The target was a YbjN domain-containing protein from Pseudomonadota.

Target sequence: MDSSDFIQVSDLRSLDKAIRKLGIEAIEGVENGVPVLTVTIGRTLFMATIHNQCLKLMYRLRESDQPGGVDFSNKWNMYNFMGTLIPFTDGYAMKHETLVSNGIVAGNLKDTLTCFAQSISKFQNEWFTLTT

Starting minibinder sequence: SAEKGIRFILDNYVDQIFAPEALKALQDQVNALLQEVAAATGRDPGDVRLRLSGKKEEQFAQIDELVDGLAKDPELLAEFMIALRERLGPKPSN

Predicted starting complex, target first:
């Protein structure tokens, strides 16, 4: 697949094919009856799906003994473009959503996935060092 | 703490996995690592092992059971955390 190719990613199957053609590992699973992909880049795992013509990337961090920090999330979001960090009562989520209703350039899909994985890796290293 | 580190690493994988075959692969890798560490340190983990099944809530509880079981031998727990971090823990982005 050439990076300048324009591709349609209208559902999970077409997304899975596109990700695999980019040489990226993806495994289809089911969350509460809804198909999702687990995408792996290096040691970074995250979820990808197509919902309402939107590519949705999601990463979850569960912290059972403390809530996510609002100040940490605000600071993170000030300095990081790929992946919005959202605090919950039991941890964090990081997500990125982009419209793909008219398709996406293959190189942009690859860059989106790899940049999201890099943001996750940065977050994991910062959080792991601070909390363990 | 070693307990918190183990839970962080394993919860991170479990939170993103929704295919039974991938969950089993994680389980097998973790159990193999525990046996490696036990052998290398001359310690006996007894019946302590990871079994991952059911819904996410149950899988998180099974990780807590693993951590609680390992905590009965703090030196094994600490060595397992070091090995787990090296094999499965987050790596810096390049």
């Amino acid at each position: 697949m050439d990076s300048s190719d324009f591709i349609q990613v209208s559902d999970l199957r077409s997304l899975d094919k596109a990700i695999r053609k980019l040489g990226i590992e993806a495994i289809e699973g089911v969350e509460n009856g809804v198909p999702v992909l687990t995408v792996t880049i290096g040691r970074t795992l995250f979820m990808a799906t197509i919902h309402n013509q939107c590519l949705k990337l999601m990463y979850r961090l569960r912290e059972s003994d403390q809530p996510g920090g609002v100040d940490f999330s605000n600071k993170w979001n000030m300095y990081n473009f790929m992946g919005t960090l959202i605090p919950f009562t039991d941890g964090y989520a990081m997500k990125h959503e982009t419209l793909v209703s008219n398709g996406i350039v293959a190189g942009n899909l690859k860059d989106t996935l790899t940049c999201f994985a890099q943001s996750i890796s940065k977050f994991q290293n910062e959080w792991f060092t601070l909390t363990t | 703490s070693a307990e918190k580190g183990i839970r962080f690493i394993l919860d991170n994988y479990v939170d993103q996995i929704f295919a039974p075959e991938a969950l089993k692969a994680l389980q097998d890798q973790v159990n193999a690592l525990l046996q490696e560490v036990a052998a290398a340190t001359g310690r006996d983990p007894g019946d302590v092992r990871l079994r991952l099944s059911g819904k996410k809530e149950e899988q998180f509880a099974q990780i807590d059971e693993l951590v609680d079981g390992l905590a009965k031998d703090p030196e094994l727990l600490a060595e397992f955390m070091i090995a787990l971090r090296e094999r499965l823990g987050p790596k810096p982005s390049n």

All structures and outcomes here were computed by prediction, and none was measured in an assay.

## Mutant 1: P90L

P90L was predicted to be highly unfavorable for binding. P90, in the binder's C-terminal loop, had rested against Q124 and F128 on a target helix, and with leucine the model could no longer place the binder reliably. Proline's ring restricts the backbone, so it may have held the loop in a shape that fitted this surface.

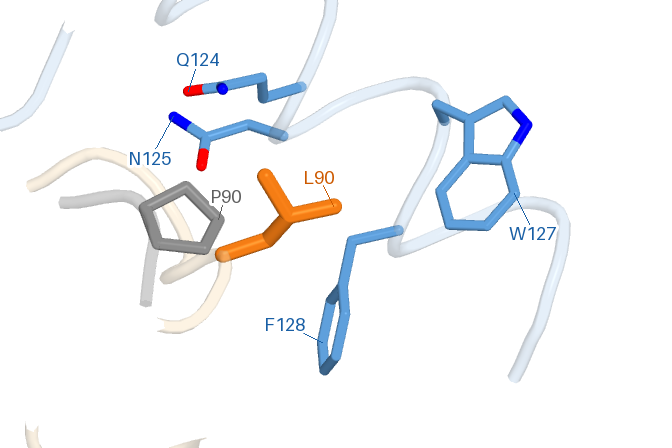
P90L near target Q124, N125, W127 and F128, with the old side chain in gray, the new one in orange and target residues in blue. Only one of the repeated predictions is pictured each time, with dashes for its possible hydrogen bonds; the description keeps to bonds found in a majority of the models.

## Mutant 2: K4E

K4E destabilized the modelled complex with the target. K4, in the binder's first helix, had formed a salt bridge with target D65, whereas the glutamate only grazed target T131. The backbone hydrogen bond between binder F18 and target V30 also disappeared. Bringing a negative charge near D65 was a plausible cause of the decline.

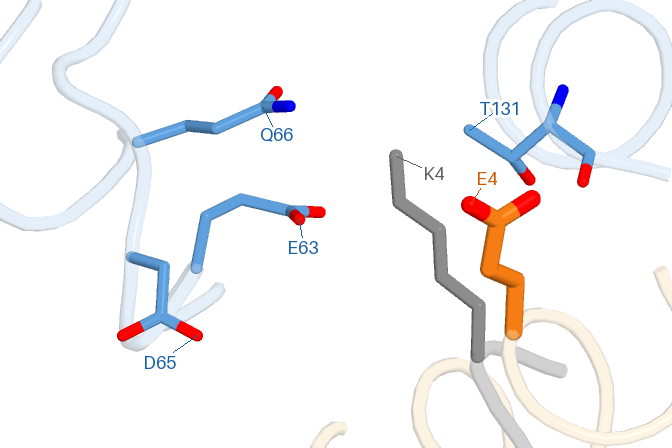
K4E with target E63, D65, Q66 and T131.

## Mutant 3: R85E

On a quick computational pass, R85E seemed to hurt binding badly. R85, in the binder's fourth helix, had lain against target F128, and the mutant had no dependable docked structure. Arginine's long chain and flat, positive tip suit an aromatic ring, and the shorter, negative glutamate was probably a poor substitute.

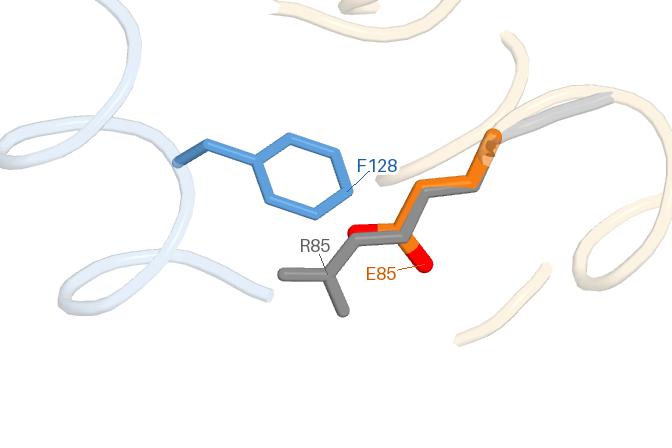
R85E, overlaid on the earlier design's pose, with target F128.

## Mutant 4: F8H

What F8H produced was far weaker predicted binding. F8, in the first helix, had nestled among target L61, Q124, W127 and F128. With histidine, the binder's position became uncertain. Although still aromatic, histidine is smaller and more polar, which suggested that this largely hydrophobic patch needed a full nonpolar ring.

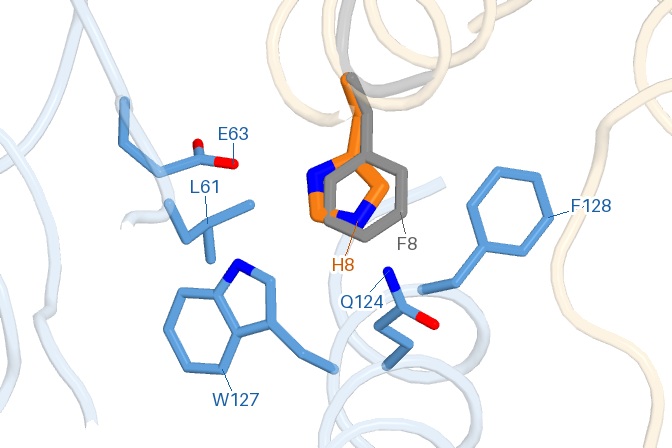
F8H, overlaid on the earlier design's pose, with target L61, E63, Q124, W127 and F128.

## Mutant 5: M81G

For the M81G mutant, the expected strength of binding shrank sharply. M81, one helical turn from binder R85, had also touched target F128, and no convincing complex emerged without it. Glycine removes the whole side chain and tends to loosen helices, so both lost packing and a less stable fourth helix could have contributed.

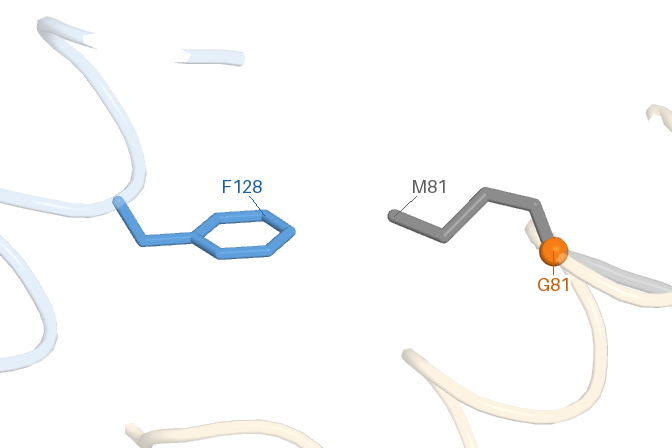
M81G, overlaid on the earlier design's pose, with target F128.

## Mutant 6: Q16I and E86W

Predicted binding after Q16I and E86W was greatly reduced, and the model found no trustworthy docking arrangement. Q16, at the end of the first helix, had packed against target L45 and Y59 and hydrogen-bonded to the backbone of target R60, while its own backbone bonded to target T38. E86, in the fourth helix, had made a backbone hydrogen bond to target R43. Isoleucine cannot form side-chain hydrogen bonds and tryptophan adds considerable bulk, but the effects of the two mutations could not be separated.

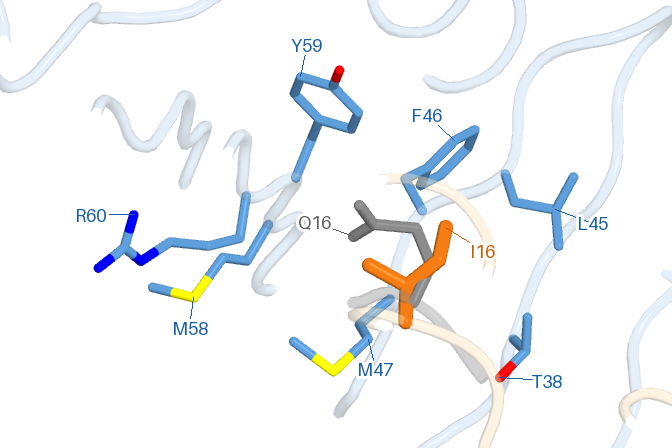
Q16I with target T38, L45, F46, M47, M58, Y59 and R60.

## Mutant 7: K91E

K91E was favorable for binding in the model. K91, in the C-terminal loop, had packed against target R43, bringing two positive charges close together. The glutamate kept that packing and a backbone hydrogen bond to target N125, though the one to target S121 was lost. No salt bridge appeared, so relief of charge repulsion was the likeliest explanation. This mutant replaced the starting design as the running best.

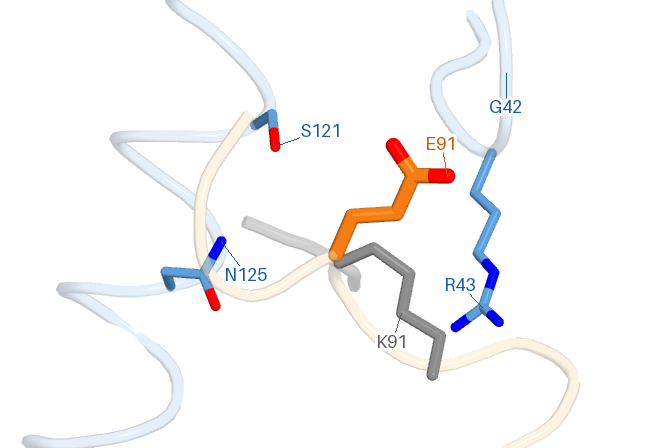
K91E with target G42, R43, S121 and N125.

## Mutant 8: K4H

K4H left the computed complex about as stable as the running best and was not kept. In this background, K4 no longer paired with target D65 and only brushed target T131 and T132. Histidine likewise brushed T131. Taken with K4E, this suggested that lysine was dispensable here, while a negative charge might be unwelcome.

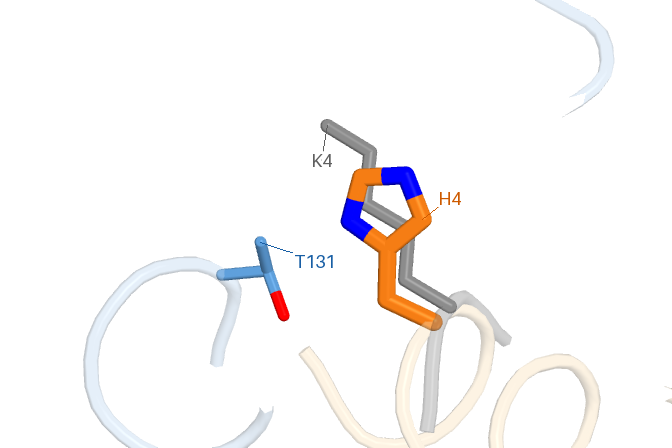
K4H with target T131.

## Mutant 9: N94G

At first look, N94G seemed neutral for predicted binding. Neither asparagine nor glycine at the binder's last position made lasting contact with the target, so there was probably little to gain or lose. The running best kept N94.

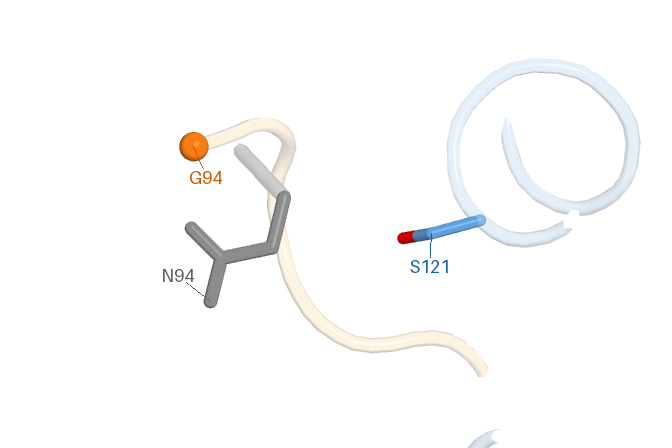
N94G with target S121.

## Mutant 10: A22Q

A22Q produced tighter predicted binding. A22, in the binder's second helix, had scarcely reached target I27, while the longer glutamine packed against both I27 and T38 on the target's strands. The extra reach probably filled space at the edge of the interface, with an amide tip that could tolerate water. A22Q joined K91E in the running best.

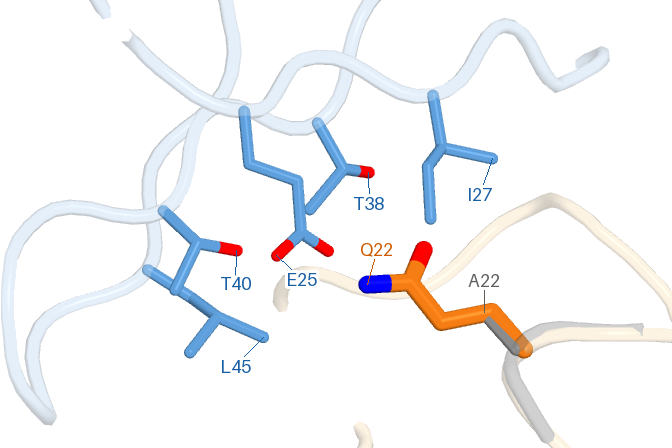
A22Q with target E25, I27, T38, T40 and L45.

## Mutant 11: F60I

For the F60I mutant, the modelled strength of binding stayed about the same. F60, in the binder's third helix, had leaned on target R62, and isoleucine made no consistent target contact. The ring's contact with arginine therefore appeared to contribute little. The mutation was not carried forward.

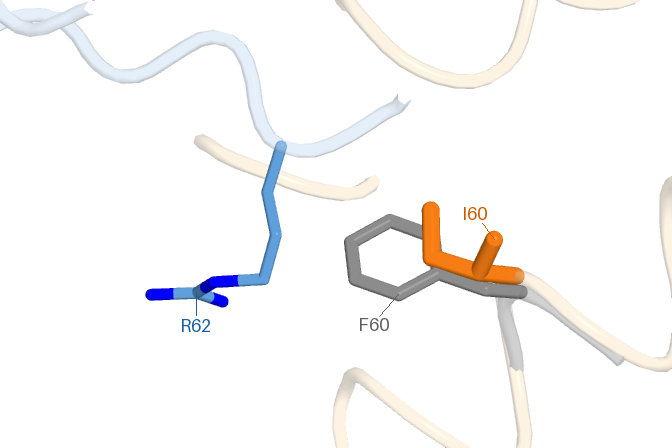
F60I with target R62.

## Mutant 12: D15S and F60A

Binding after D15S and F60A was predicted to improve. D15, in the first helix, had packed against target R60 and hydrogen-bonded to the backbone of target R62, and serine kept only the packing. Alanine at binder position 60 gave up the R62 contact, as isoleucine had. Meanwhile, binder N12 gained packing against target Q124, and binder Q16 against target R60. The smaller side chains may have let the first helix settle more closely, although neither mutation was tested alone. Both entered the running best.

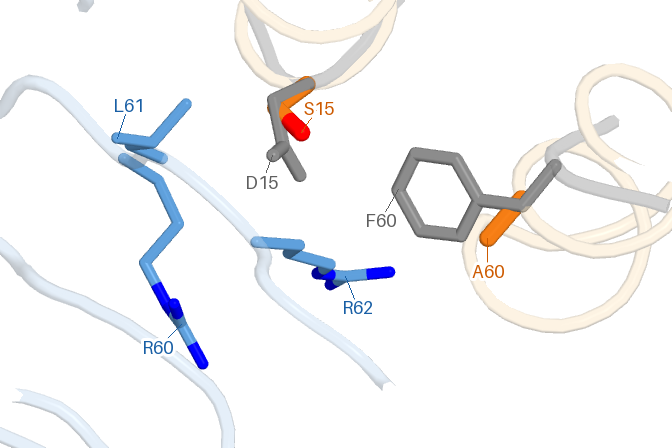
D15S and F60A with target R60, L61 and R62.

## Mutant 13: F18L

F18L was computed to be unfavorable for binding. F18, in the loop after the first helix, had covered target G29, V30, E31, V36 and M47 and shared a backbone hydrogen bond with V30. Leucine still touched G29, V30 and E31 but lost the rest, including the hydrogen bond. Binder Q16 also lost contact with target F46, and binder Q22 with target T38. A broad, flat ring probably suited this stretch of strands, where glycine leaves room, better than a smaller branched chain.

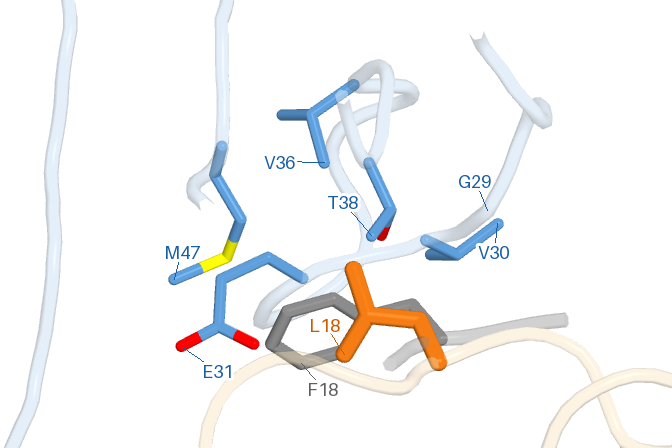
F18L with target G29, V30, E31, V36, T38 and M47.

## Mutant 14: R87N

R87N left the predicted stability of the complex essentially unchanged. R87, in the fourth helix, had hydrogen-bonded through its backbone to target R43, whereas asparagine made only glancing contact. The contacts did not explain why losing that bond cost so little. The running best retained R87.

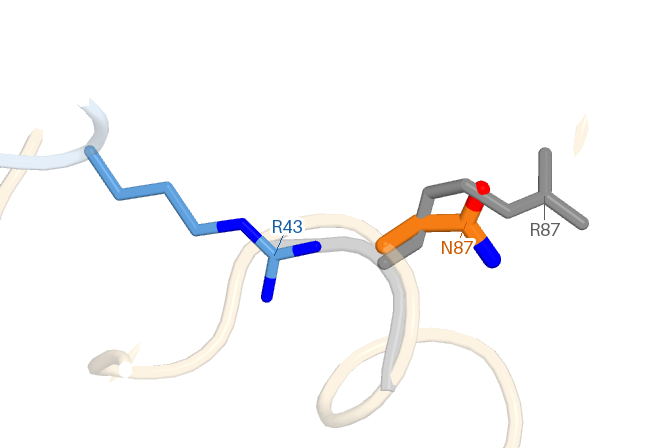
R87N with target R43.

## Mutant 15: D11Q and Q16K

Going by the prediction, D11Q with Q16K seemed to hurt binding severely. D11, in the first helix, had packed against target R62 and hydrogen-bonded to its backbone, and glutamine held neither contact. Lysine at position 16 kept most of Q16's interactions, losing only target F46. Binder N12 also lost its hydrogen bond and packing with target Q124, and binder S15 came away from target R60. The pair removed a negative charge and added a positive one beside two target arginines, which may have unsettled the helix's fit. Neither mutation could be blamed individually.

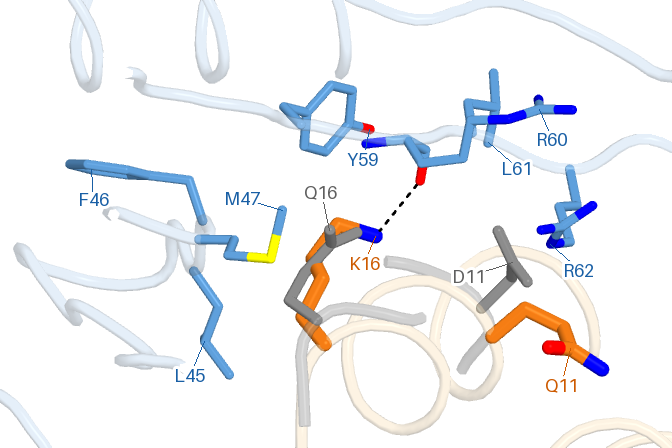
D11Q and Q16K with target L45, F46, M47, Y59, R60, L61 and R62.

## Mutant 16: F18I

F18I led to much weaker binding in the model. Of the phenylalanine's contacts, isoleucine retained only target G29 and V36, and the backbone bond to target V30 was gone. Binder S15 gained a hydrogen bond to the backbone of target R62, but binder N12 lost packing with target Q124, and binder Q16 with target F46. Isoleucine branches next to the backbone, which may have made it an even poorer stand-in for the flat ring than leucine.

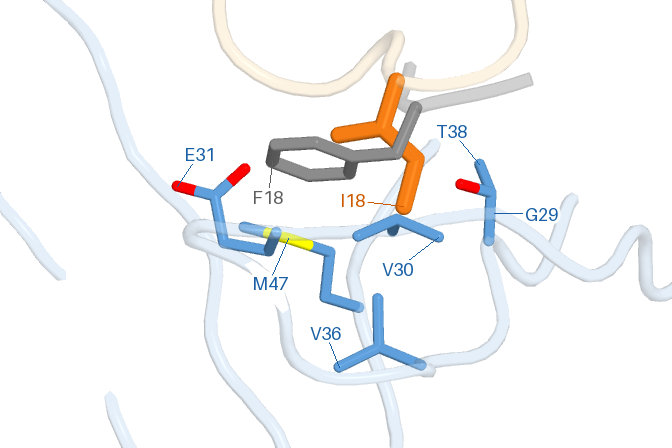
F18I with target G29, V30, E31, V36, T38 and M47.

## Mutant 17: Y13F

For the Y13F mutant, the predicted strength of binding held roughly steady. Both rings packed against target L45 from the binder's first helix, so the tyrosine's hydroxyl appeared unimportant. The running best kept Y13.

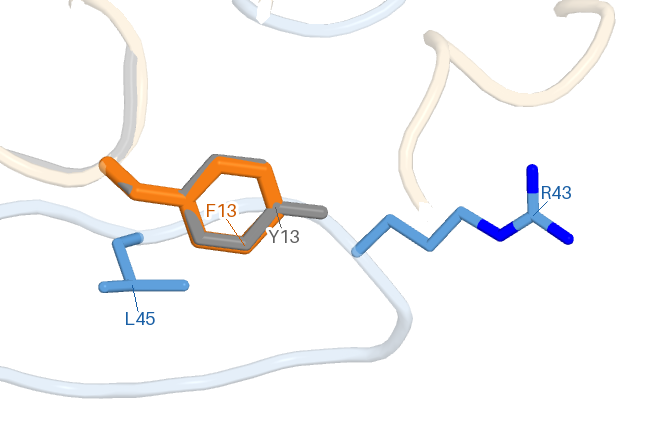
Y13F with target R43 and L45.

## Overall best and the target's preferences

The overall best was mutant 12, carrying D15S, A22Q, F60A and K91E. It had a confidently modelled interface and was predicted to bind far better than the starting design.

Final sequence: SAEKGIRFILDNYVSQIFAPEQLKALQDQVNALLQEVAAATGRDPGDVRLRLSGKKEEQAAQIDELVDGLAKDPELLAEFMIALRERLGPEPSN

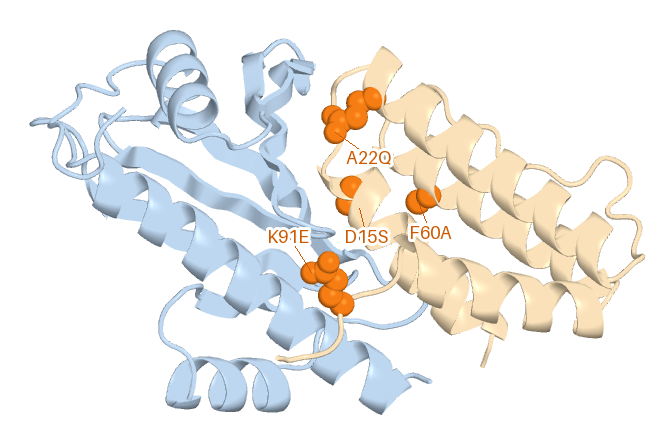
The final complex, with the target in pale blue, the binder in pale orange and side chains that differ from the start as orange spheres.

The predictions favored thorough coverage of two target surfaces. Around target F128, they favored phenylalanine at binder position 8, long side chains such as methionine and arginine at 81 and 85, and proline at 90, beside target Q124. On the strands around target G29, V36 and M47, they favored phenylalanine at 18 over either branched replacement, with a side chain long enough to reach target I27 and T38 at 22.

Between these surfaces, the best model used binder D11, N12 and Q16 for hydrogen bonds to target Y59, Q124 and the backbone of R60 and R62, although none of the three was mutated alone. Either tyrosine or phenylalanine served at binder position 13, and small residues at 15 and 60 were favored as a pair. Near target R43, glutamate was preferred to lysine at 91, while positions 87 and 94 tolerated the replacements tried.

The predictions argued against shrinking the side chains around target F128, making position 8 more polar or giving up the ring at 18. They also suggested avoiding glutamate at 4 and 85 and positive charge at 91.